Fitting a helical minibinder to a Rhizobium acyl carrier protein

This site on the acyl carrier protein from Rhizobium combines exposed leucine, methionine and isoleucine with a ring of acidic side chains. A binder has to cover the greasy part without stranding the neighboring carboxylates away from water. All structures and outcomes here are computed predictions, not laboratory measurements.

Target sequence: MSDVAERVKKTIAGYLDIPTDDVSDRASFSDDLGLDSLAMMELVIAFEEEFSVEFDDRSVEATKTVADAIAAVSALCSPPE

Starting binder: NERDRILRRNLAELDRVLERRKHQLSAREFDYIKRAMRYLIKLRHRKGIYGIDVEELFDLVLRRARARARRRARAQ

Computed backbone of the complex, before any changes:
Amino acid sequence: MSDVAERVKKTIAGYLDIPTDDVSDRASFSDDLGLDSLAMMELVIAFEEEFSVEFDDRSVEATKTVADAIAAVSALCSPPE
Amino acid sequence: NERDRILRRNLAELDRVLERRKHQLSAREFDYIKRAMRYLIKLRHRKGIYGIDVEELFDLVLRRARARARRRARAQ
Repeated sequence: MSDVAERVKKTIAGYLDIPTDDVSDRASFSDDLGLDSLAMMELVIAFEEEFSVEFDDRSVEATKTVADAIAAVSALCSPPE
Repeated sequence: NERDRILRRNLAELDRVLERRKHQLSAREFDYIKRAMRYLIKLRHRKGIYGIDVEELFDLVLRRARARARRRARAQ
């Protein structure tokens, strides 16, 4: 299991105040976790703080599931030189 | 062009509100709100929503951030 994936799930769980085990990779932020766009932006900022990365606006709009968030953060944590 | 000027005006208004309210905010709160508000203003601009009450949105974002902090402090 990737360290990024576990930390992403813990960040989501802490934001929602739910157990980390309840955060499924397949869960949709809007449909399954109930986030509106304001809550989603707040969660994205929590990711940026945890991982010291910066999302662009299109990456935020494309991030619909927990798996999407893991992939997005993973890509940003592996920067080119 | 006209859209670009509106975006700059809304972001400048955010800077003015932040400076006016700075003494009411921790450094962490200031940084958080600046980042959150910039995202929200830019997102609305991309969607063609130009009329933004920046101070009202500021108050909403701050209230939500403080409510989350209080919940964390009580959750032990």

At the start, the binder's second helix lays Tyr32, Arg35, Tyr39, Leu40 and Leu43 across the target's Leu38, Met41 and Ile45. Its third helix meets target Leu38, Glu42 and Tyr15. Every replacement is made in the binder and compared with the current lead, initially this starting design.

The first variant, Arg68Leu, scores below the starting design. Arginine rests against target Tyr15 and forms a salt bridge with target Glu42, whereas the leucine variant cannot be placed reliably. Losing both reach and charge beside a carboxylate is a plausible cause, and Arg68 stays.

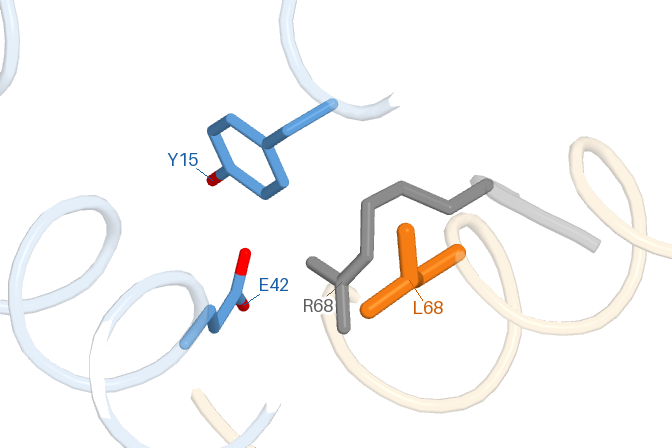
Arg68Leu near target Tyr15 and Glu42, with the old side chain gray, the new one orange and target residues blue, as in all close-ups. These views use one predicted model apiece and draw its polar contacts as dashes; the text follows the consensus of the predictions, so the two can differ.

Leu43Phe, in the second helix, scores far above the starting design. Leucine touches target Met41 and Glu61; phenylalanine keeps Met41 and reaches Ser37, while binder Lys47 picks up a salt bridge to Glu61. The broad ring probably covers the methionine better, leaving the acid to a charged partner. This becomes the current lead.

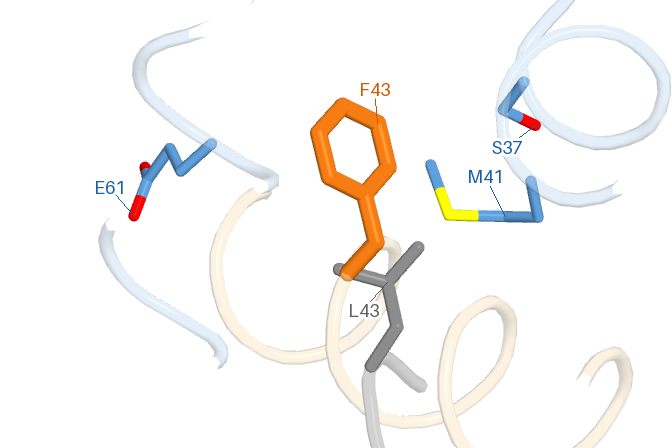
Leu43Phe with target Ser37, Met41 and Glu61.

Tyr39Leu is predicted to boost binding and is carried forward. Tyrosine lies across target Met41, Val44, Ile45, Glu48 and Val60, hydrogen bonding to Glu48 and the Phe55 backbone. Leucine gives up those bonds and contacts Met41 and Asp56. Meanwhile binder Phe43 reaches target Val60 and Glu61, and binder Arg46 meets target Arg58, so a slimmer side chain may let the helix settle more comfortably.

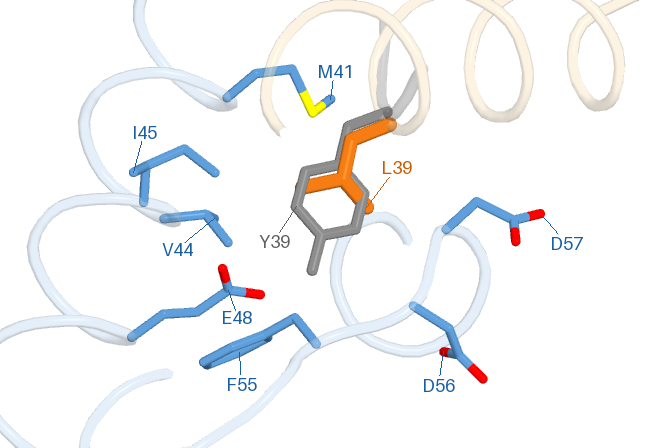
Tyr39Leu among target Met41, Val44, Ile45, Glu48, Phe55 and Asp56.

Ala36Val outperforms the current lead in silico and takes its place. Alanine only grazes target Met41 and Ile45, while valine sits against Ile45 and Glu42. Its extra methyl groups likely fill a small gap between the helices.

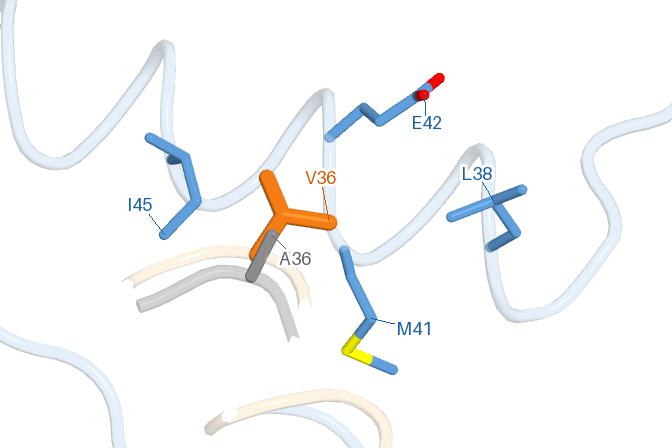
Ala36Val beside target Met41, Glu42 and Ile45.

With Arg35Lys, the result is about level, and arginine is retained. Arg35 lies on target Ile45 and pairs with Glu48 and Glu49. Lysine keeps only the Ile45 contact, but binder Arg28 now pairs with Glu49, which may offset the lost salt bridges.

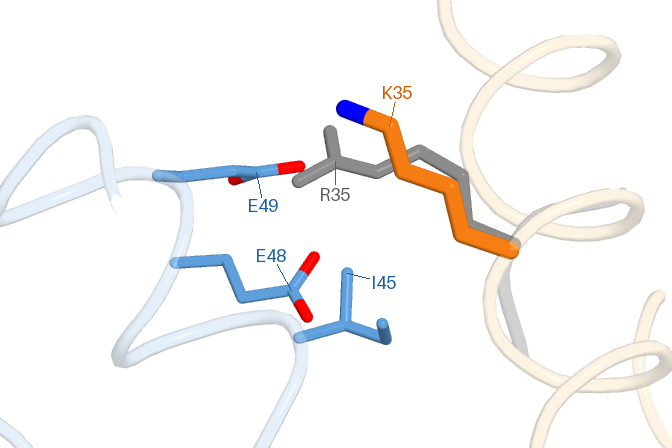
Arg35Lys with target Ile45, Glu48 and Glu49.

Lys47Arg leaves predicted binding essentially unchanged. Both side chains form a salt bridge with target Glu61, suggesting that either positive group serves at this end of the second helix. The current lead keeps lysine.

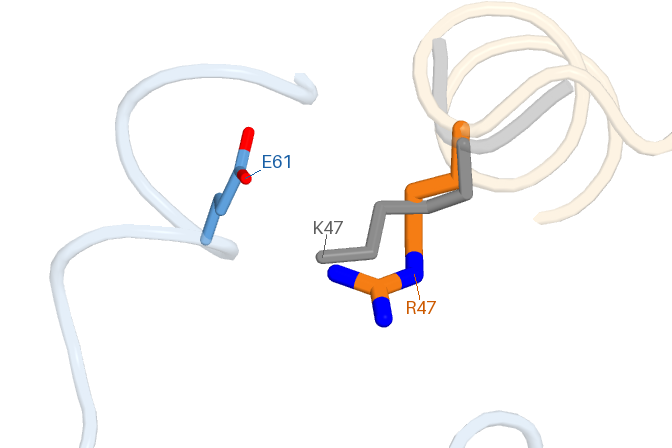
Lys47Arg next to target Glu61.

Arg35Met together with Leu39Met scores far below the current lead. Arg35 had bridged target Glu48 and Glu49 over Ile45, and Leu39 had contacted Met41, Val44, Ile45 and Asp56. The variant has no dependable docking arrangement and is dropped. Removing a charge from this acidic edge could be responsible, but the effects of the two replacements cannot be separated.

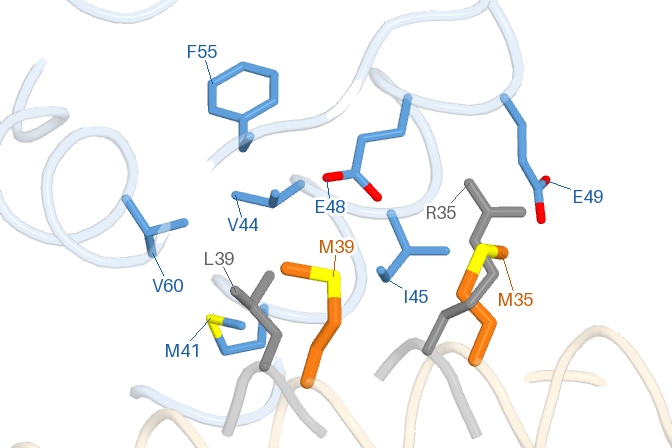
Arg35Met and Leu39Met near target Met41, Val44, Ile45, Glu48 and Glu49.

The combination of Arg28Tyr and Val61Ala underperforms badly in silico and is discarded. Binder Arg28 has no consistent partner in the current lead, whereas tyrosine touches and hydrogen bonds to target Glu49. In the third helix, alanine loses the valine's contact with target Leu38. The binder also shifts: its Arg38 reaches target Glu48 and Glu54, and its Lys42 meets Phe55, but its Arg35 loses Glu48 and its Val36 leaves Glu42 and Ile45. The new contacts apparently cannot make up for the disturbed center.

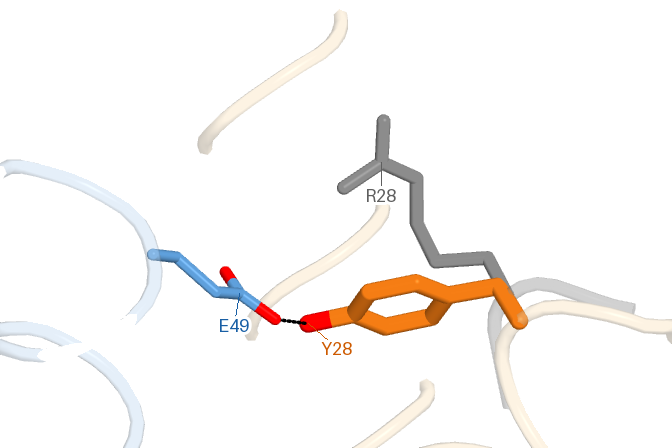
Arg28Tyr beside target Glu49.

Arg46Ala scores about the same as the current lead and is not adopted. Arginine pairs with target Asp57 but also presses against the positively charged Arg58. Alanine engages neither, and nearby binder residues lose contacts with target Asp56, Asp57 and Glu61. Relief from repulsion may roughly cancel the lost attraction.

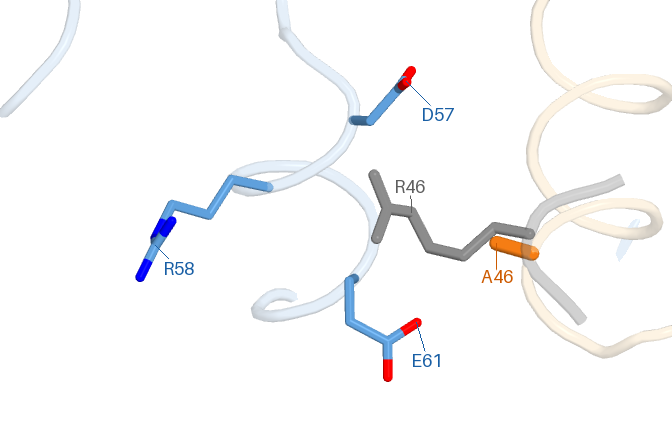
Arg46Ala near target Asp57, Arg58 and Glu61.

Arg64Tyr is predicted to diminish binding sharply. This third-helix arginine lays its stem on target Leu38 and its charged tip against Glu42; with tyrosine, no convincing complex emerges. A rigid, neutral ring presumably cannot do both jobs, so Arg64 remains.

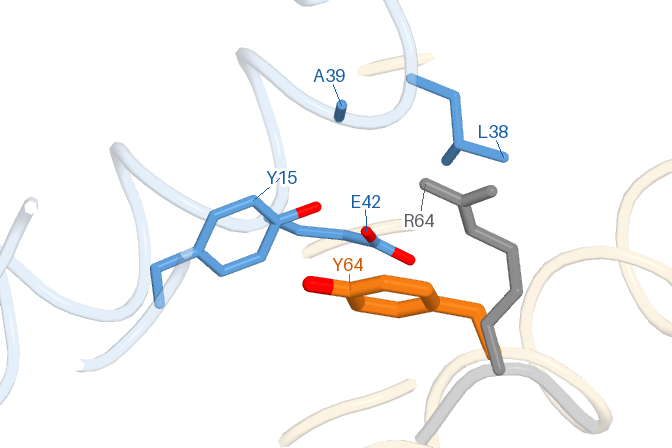
Arg64Tyr, laid onto the earlier design's pose, with target Tyr15, Leu38 and Glu42.

Lys42Arg paired with Arg71Lys scores above the current lead, and both are carried forward. In the second helix, a simple contact with target Asp57 becomes a salt bridge. In the third, lysine pairs with target Asp17, where arginine had no regular partner. Binder Arg28 also gains target Glu49, and binder Arg46 moves away from target Arg58, although contacts with target Asp56 and Val60 lapse. Better charge matching around the rim is a reasonable explanation, but neither replacement can be credited alone.

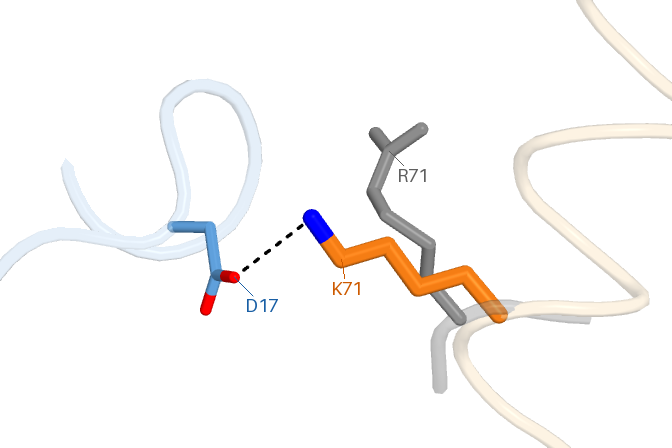
Arg71Lys with target Asp17.

Arg35Tyr scores far below the current lead and is set aside. The arginine's hold on target Ile45, Glu48 and Glu49 gives way to an uncertain placement of the binder. Since lysine was tolerated here, the position seems to favor a flexible, positive side chain over a bulky neutral ring.

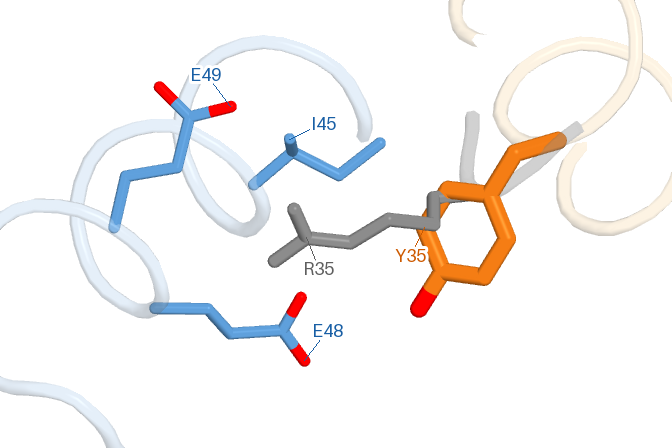
Arg35Tyr against target Ile45, Glu48 and Glu49.

Combining Leu40Lys with Phe43Arg is predicted to diminish binding severely. The original residues together cover target Ser37, Leu38 and Met41, and the variant finds no trustworthy position. Although the target is acidic overall, this patch is largely nonpolar, and burying charges there is probably costly. The share due to each replacement is unknown, and neither is kept.

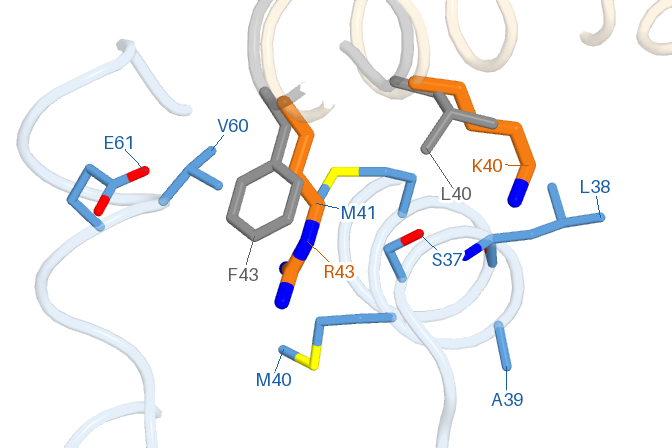
Leu40Lys and Phe43Arg, laid onto the earlier design's pose, with target Ser37, Leu38 and Met41.

Phe43Leu underperforms the current lead in silico. Leucine keeps target Met41 but trades Ser37 for Glu61. Binder Lys47 loses its salt bridge to Glu61, binder Leu39 slips off target Ile45, and binder Arg46 again approaches target Arg58. This reversal agrees with the earlier comparison at the same position, and phenylalanine stays.

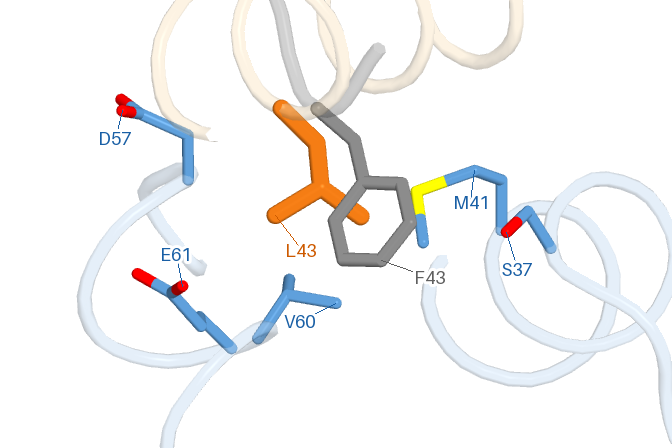
Phe43Leu with target Ser37, Met41 and Glu61.

For Arg35Ser with Leu39Met, the result is far below the current lead. No reliable arrangement replaces the contacts of Arg35 with target Ile45, Glu48 and Glu49, or of Leu39 with Met41, Val44 and Ile45, and the pair is rejected. Each neutral residue tried at binder position 35 accompanies a large drop, though methionine at 39 is never tested alone and may contribute.

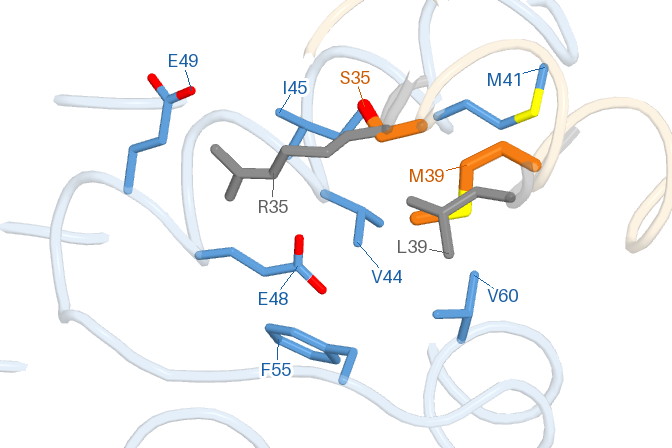
Arg35Ser and Leu39Met near target Met41, Val44, Ile45, Glu48 and Glu49.

Leu39Lys plus Arg66Lys roughly ties with the current lead, which stands. Lysine at 39 preserves leucine's contacts with target Met41, Val44 and Ile45, adding a salt bridge to Glu48 and a hydrogen bond to the Phe55 backbone. Binder position 66 has no lasting target contact in either form. The lysine's stem seems to substitute for leucine, while its polar bonds may only repay the cost of shedding water.

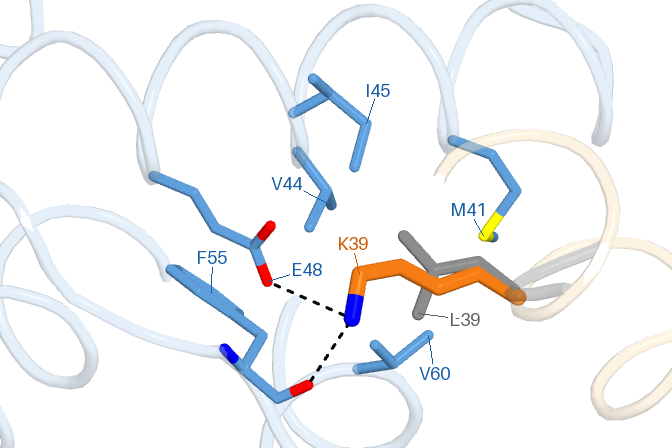
Leu39Lys among target Met41, Val44, Ile45, Glu48 and Phe55.

Val61Ala on its own scores below the current lead, so valine is kept. Alanine still touches target Leu38, but presumably covers less of it. Elsewhere, binder Arg46 loses its salt bridge to target Asp57, while binder Arg64 gains one to Asp36, and binder Val36 and Phe43 gain nonpolar contacts. These mixed changes do not clearly explain the drop. It is smaller than when Arg28Tyr was included, though that comparison used an earlier lead.

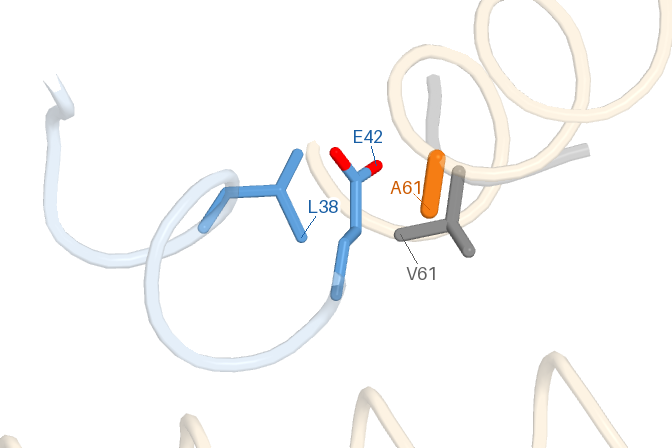
Val61Ala beside target Leu38 and Glu42.

The best design overall carries Ala36Val, Tyr39Leu, Lys42Arg, Leu43Phe and Arg71Lys. It scores far above the start, and its interface is predicted with confidence.

Final binder: NERDRILRRNLAELDRVLERRKHQLSAREFDYIKRVMRLLIRFRHRKGIYGIDVEELFDLVLRRARARARKRARAQ

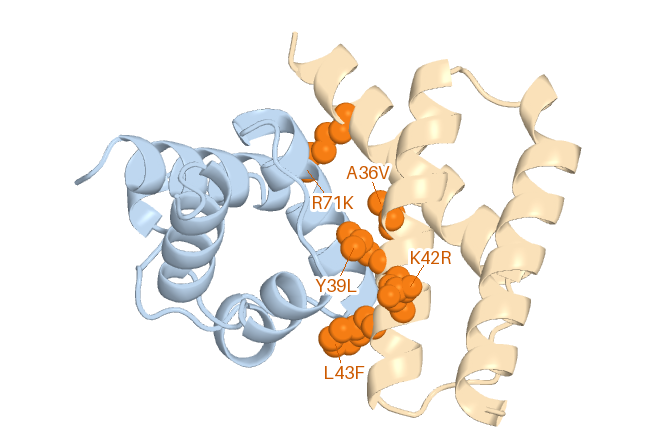
The final complex, with the target pale blue, the binder pale orange and side chains that differ from the start shown as orange spheres.

The predictions favor a well-fitted nonpolar center over the target's Leu38, Met41 and Ile45. On the binder, that means valine over alanine at 36 and 61, phenylalanine over leucine at 43, and leucine over tyrosine at 39, where lysine also appears acceptable. Binder Tyr32, Leu40 and Leu60 complete this surface, though none is tested individually.

Around that center, the predictions favor long, positive side chains. The clearest cases are arginine or lysine at binder position 35, beside target Glu48 and Glu49, and binder Arg64 and Arg68, facing target Glu42. Binder Arg42 and Lys71 help as a pair, meeting target Asp57 and Asp17, while position 47 accepts either positive residue and 46 tolerates alanine. The changes to avoid are tyrosine at 35 or 64, loss of charge at 35 or 68, and charging 40 and 43 together. Extra hydrogen bonds or salt bridges do not by themselves guarantee better predicted binding.